# Refining a minibinder against a DUF5615 protein

A tyrosine at the end of a helix is the landmark of this site on a DUF5615 domain-containing protein from Halobacteriales. An 82-residue minibinder meets it with helices 1 and 4. All structures and effects on binding described here come from computation, not experiment.

Target sequence: MERLSLLVDEHVPRVFTGALRSTGFDVTTAQERYGQESVDSSILDDCAETGTVVLTNDRDFVRMANERDHAGVVMYTDRRFRLDDPTNAAGALVEMNRYYSKDGMANTVEWLDNWR

Starting binder: SEARPERVRELVDRLRELAKLKSKSEALEEVAKILEQVVSKEEAERYVEGLAKFVSPSEIVRAAKRTLVKLARDGDLPSSLQ

The landmark is target Y99, contacted by binder P5, V8, R9, V69, A72 and R73. Each round mutates the parent sequence, meaning the best binder so far, and is judged against it.

## Round 1: R9E and R73E

Together, R9E and R73E are predicted to be very harmful. Binder R9, on helix 1, lies against target M1 and R98 through S101 and hydrogen-bonds to the R98 backbone. R73, on helix 4, touches target Y99 and W115 and bonds to the N114 backbone. Glutamate cannot donate such bonds, but no reliable pose emerges, and neither mutation can be blamed alone.

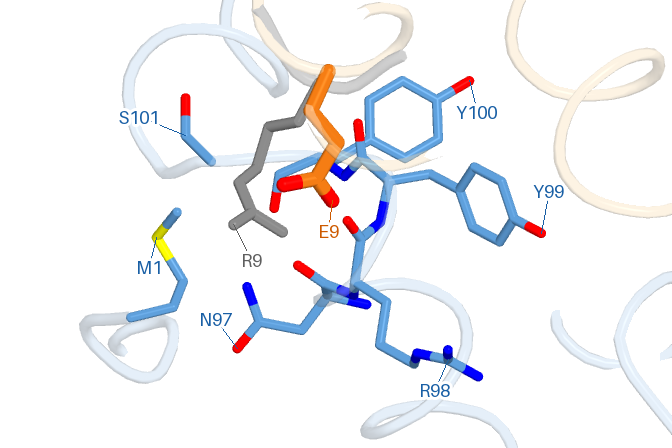
R9E laid onto the parent's pose near target R98, Y99 and Y100, with the old side chain gray, the new one orange and target residues blue. These views use one predicted model apiece and draw its polar contacts as dashes; the text goes by what most predictions agree on, which may be fewer bonds.

## Round 2: R62Q

R62Q gives a better predicted binder. On helix 4, glutamine keeps arginine's contact with target N107 and adds a hydrogen bond to T108, although binder V12 loses touch with target G104. The shorter, neutral amide may suit this polar patch. This becomes the parent sequence.

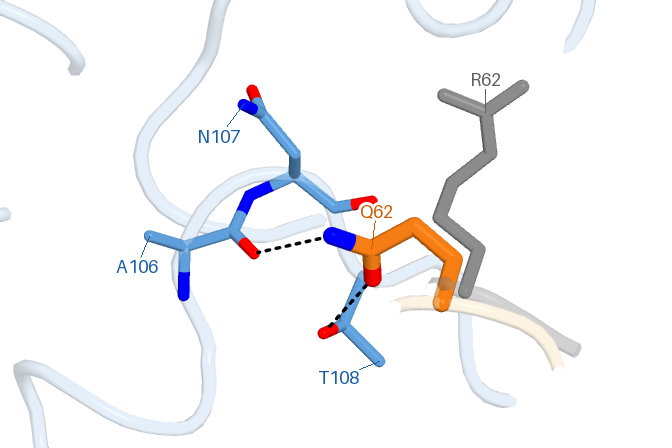
R62Q beside target A106, N107 and T108.

## Round 3: R9W

With R9W, the design is expected to be a much weaker binder. Arginine reaches along target M1, Y99, Y100 and S101, whereas tryptophan leaves the complex without a dependable pose. A rigid ring probably cannot follow the same path.

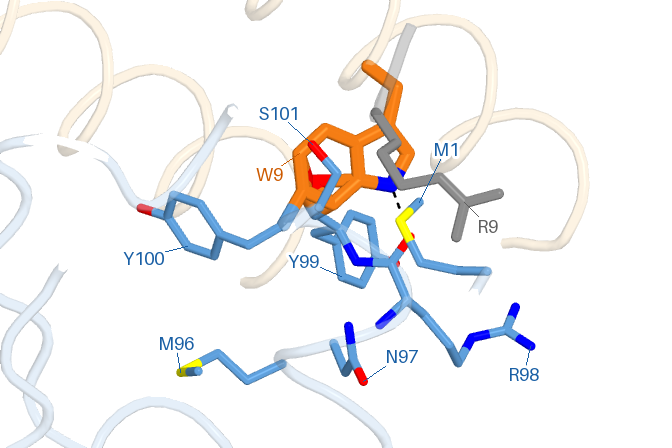
R9W beside target M1 and R98 through S101.

## Round 4: P5Q and V12Y

The combination of P5Q and V12Y is far inferior by the score. In the parent sequence, these helix 1 residues rest on the target, P5 against R98 and Y99, and V12 against Y100. The variant cannot be placed with confidence. Tyrosine may crowd position 12, but its effect cannot be separated from glutamine's.

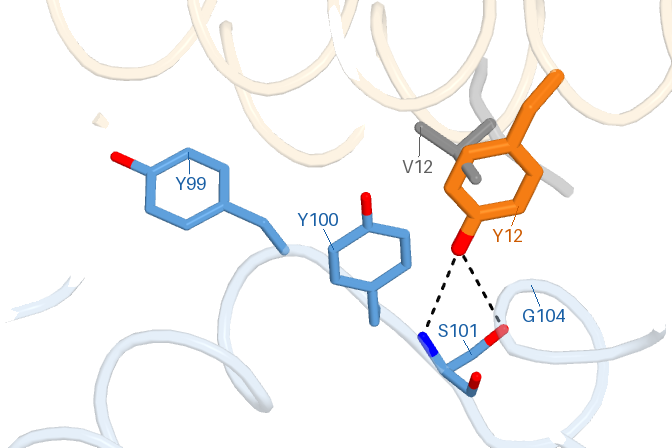
V12Y near target Y99, Y100, S101 and G104.

## Round 5: R73L

R73L is predicted to be harmless, though no improvement. Leucine still covers target Y99 and W115 but gives up the bond to the N114 backbone, and binder R9 loses contact with target Y100. Nonpolar contact with the rings seems sufficient at position 73. The parent sequence keeps arginine.

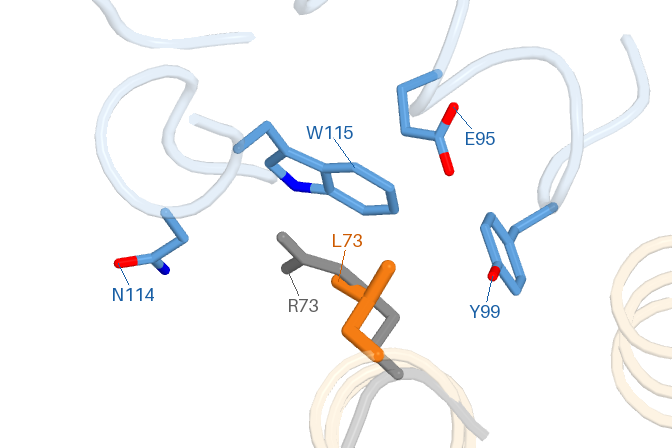
R73L beside target Y99, N114 and W115.

## Round 6: V12L

V12L makes a poorer predicted binder. Leucine touches target Y99 as well as Y100, and binder R66 reaches target W111. However, binder R9 loses Y100 and S101, and binder D13 loses its hydrogen bond to S101. The larger side chain may be unsettling its neighbors.

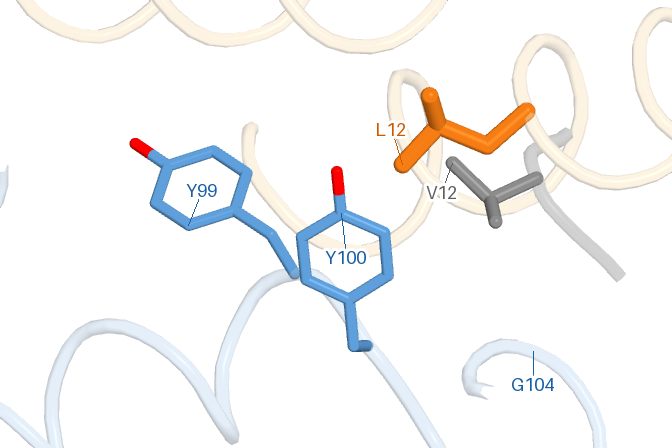
V12L near target Y99, Y100 and G104.

## Round 7: V12A and D13N

Pairing V12A with D13N is predicted to be very harmful. Alanine trims the side chain that meets target Y100, while asparagine removes the charge from the helix 1 residue bonded to target S101. No credible pose remains to show which matters more.

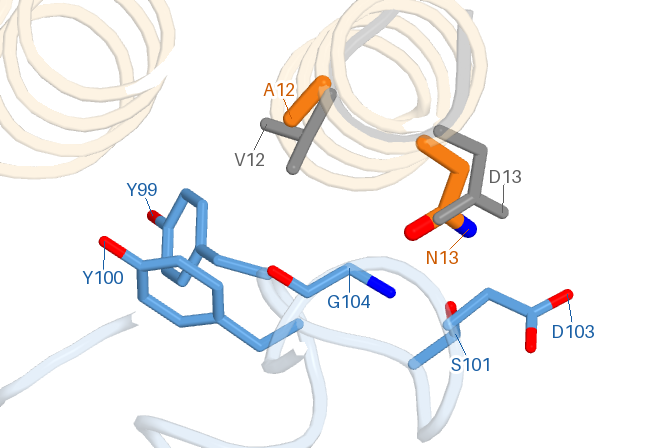
V12A and D13N laid onto the parent's pose near target Y100, S101 and D103.

## Round 8: P5A and D13A

P5A with D13A is expected to yield a stronger binder. A5 retains proline's contacts with target R98 and Y99, while A13 gives up the S101 bond and only grazes S101, D103 and G104. Binder R9 gains target R98 and a bond to the E2 backbone but loses Y100. Binder V12 regains G104, and R16 loses its bond to the D103 backbone.

Removing an acid near target D103 may help, as may alanine's helix preference, but the credit belongs to the pair. Both are carried forward.

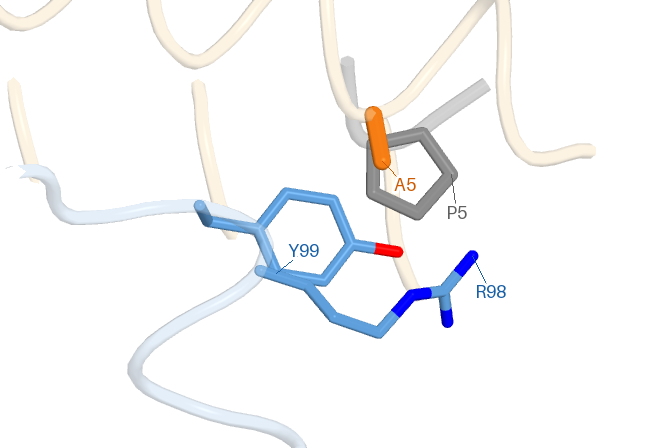
P5A beside target R98 and Y99.

## Round 9: R9N and K65R

R9N plus K65R produces a far poorer predicted binder. In the parent sequence, R9 bonds to the backbone of target E2 and N97, and K65, on helix 4, bonds to T108 and the backbone of G104 and A106. Asparagine may be too short, or arginine may fit poorly where lysine's compact tip sits. With no trustworthy pose, both remain possible.

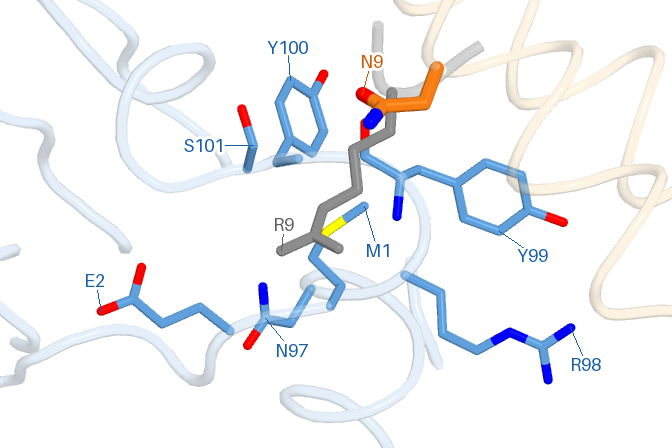
R9N near target M1, E2 and N97 through S101.

## Round 10: R9M and Q62R

The variant carrying R9M and Q62R is inferior by the score. It also docks differently. M9 lacks arginine's backbone bonds and lies against target Y99, Y100 and W115. R62 leaves N107 and T108 for contacts that include W111 and a salt bridge with D113, but sits near the like charge of target R59. New contacts in a shifted pose need not repay those lost.

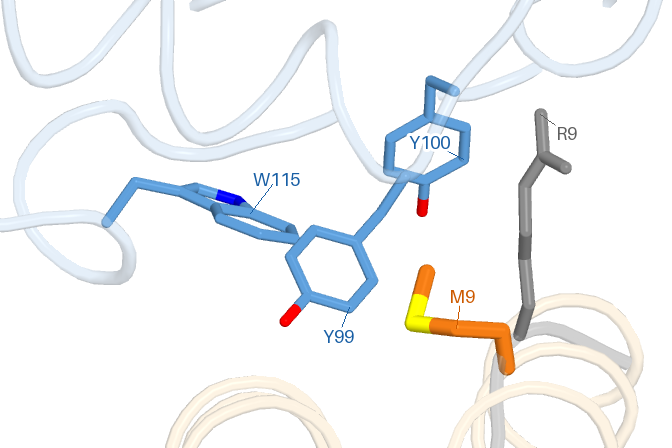
R9M near target Y99, Y100 and W115, with the old binder laid onto the new pose.

## Round 11: S1A and R16V

S1A and R16V together are predicted to be harmless. Either residue at position 1, in the terminal loop, only brushes target R98. On helix 1, V16 trades arginine's A106 contact and D103 salt bridge for contact with G104, while binder R9 loses its E2 bond. The salt bridge appears dispensable, but neither mutation is kept.

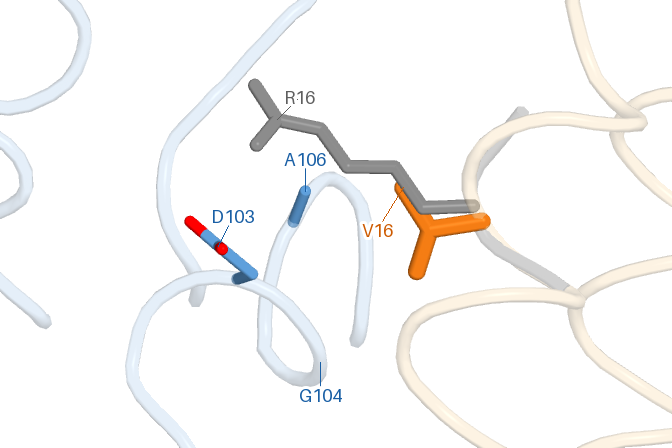
R16V near target D103, G104 and A106.

## Round 12: S58K

S58K leaves predicted binding about the same. Serine, on helix 4, has no lasting target contact. Lysine reaches target N107, but binder Q62 loses its bond to T108, perhaps offsetting the gain. Serine stays.

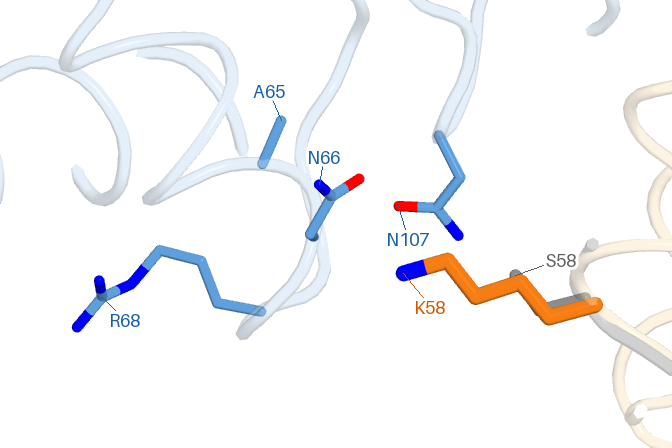
S58K near target N66, R68 and N107.

## Round 13: A5Y and R16E

With A5Y and R16E, the design is expected to be a much stronger binder. Y5 offers target R98 and Y99 a broad aromatic surface in place of a methyl group. E16 drops the D103 salt bridge, keeps A106, and touches and hydrogen-bonds to N107.

Binder R9 regains Y100 and exchanges its bonds to the E2 and N97 backbone for one to R98. Binder A13 settles against D103, and Q62 loses a bond to the N107 backbone. Either mutation could drive the gain, and both enter the parent sequence.

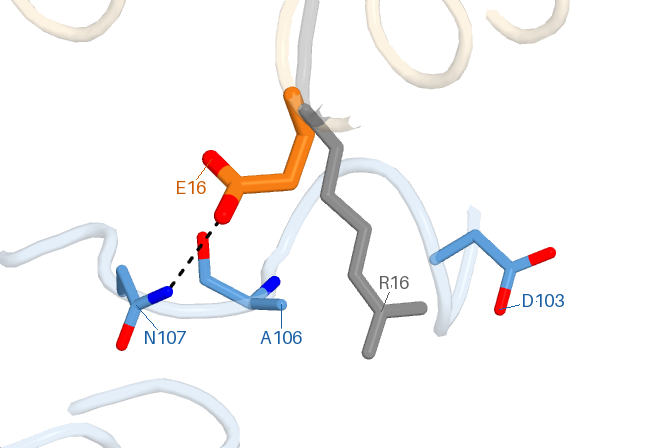
R16E near target D103, A106 and N107.

## Round 14: V12T

V12T is predicted to be very harmful. Threonine resembles valine in shape and bonds to the target Y99 backbone, but the packing against Y100 and G104 disappears. A hydroxyl seems a poor substitute for a methyl group here.

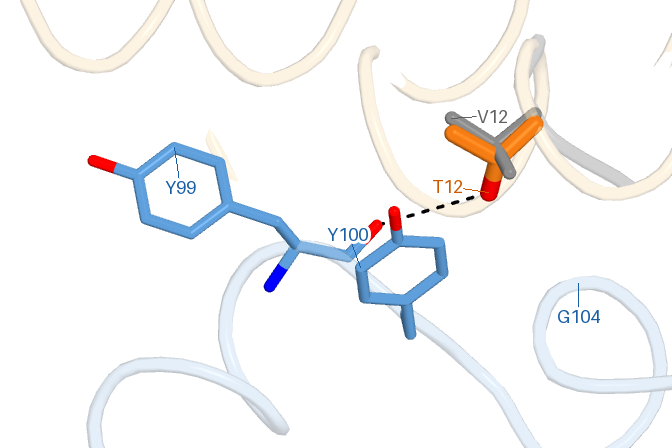
V12T near target Y99, Y100 and G104.

## Round 15: V12T and S58K

Combining V12T with S58K gives a poorer predicted binder. T12 again swaps its packing for the Y99 backbone bond, while K58 forms a salt bridge with target D69. The loss is smaller than with V12T alone, so lysine may partly compensate.

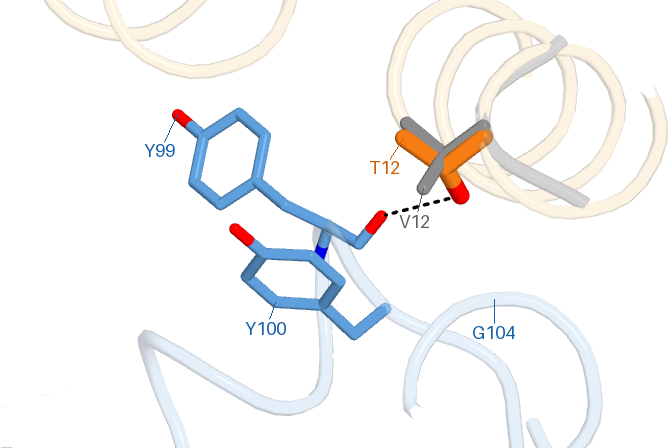
V12T, in the double mutant, near target Y99, Y100 and G104.

## Round 16: S58K

On the current parent sequence, S58K alone is predicted to be harmless, with no clear benefit. Lysine again pairs with target D69, where serine has no steady partner. A peripheral salt bridge may gain little over contact with water. It is not adopted.

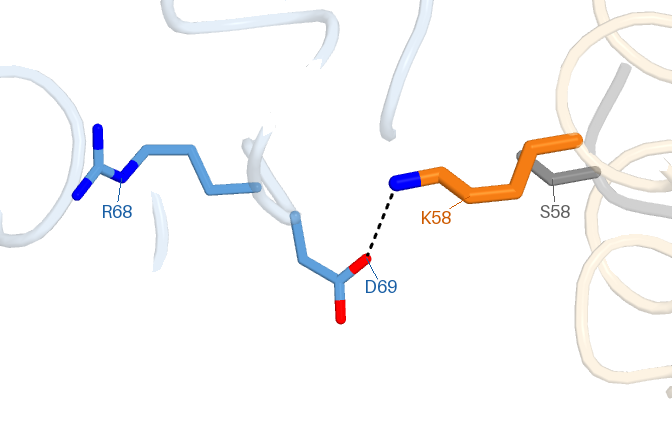
S58K near target R68 and D69.

## What the target wants

The best design comes from round 13 and differs from the start by P5Y, D13A, R16E and R62Q. It is a far better predicted binder, with a confidently modelled interface.

Final binder: SEARYERVRELVARLEELAKLKSKSEALEEVAKILEQVVSKEEAERYVEGLAKFVSPSEIVQAAKRTLVKLARDGDLPSSLQ

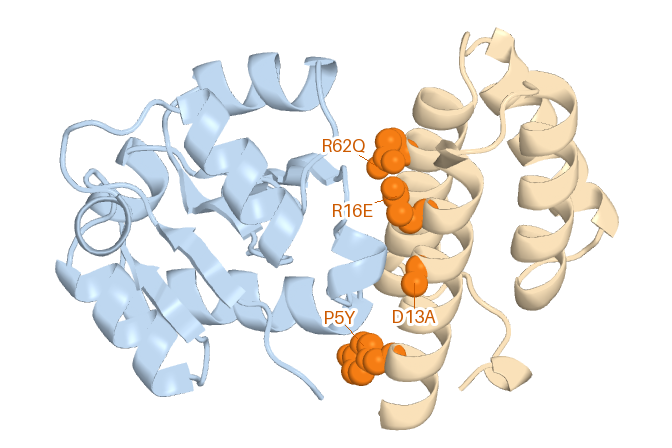
The final complex, with the target pale blue, the binder pale orange and side chains that differ from the start as orange spheres.

The predictions favor covering target Y99, Y100 and W115 with largely nonpolar surface, supplied by binder V8, V12, V69, A72 and the stem of R73, where leucine also serves. At position 12 they favor valine, compact and nonpolar, over larger leucine or polar threonine. They favor long, flexible arginine at position 9, since every variant replacing it fares worse, although only tryptophan is tested alone.

Toward target G104 through T108, the predictions favor hydrogen-bonding side chains: glutamine at 62, the original lysine at 65 and glutamate at 16. Support for that glutamate, for aromatic tyrosine at 5 and for small alanine at 13 comes only from paired mutations.

The changes to avoid are a bulky ring at 9 and added size or polarity at 12. An extra salt bridge from position 58 brings no predicted gain by itself.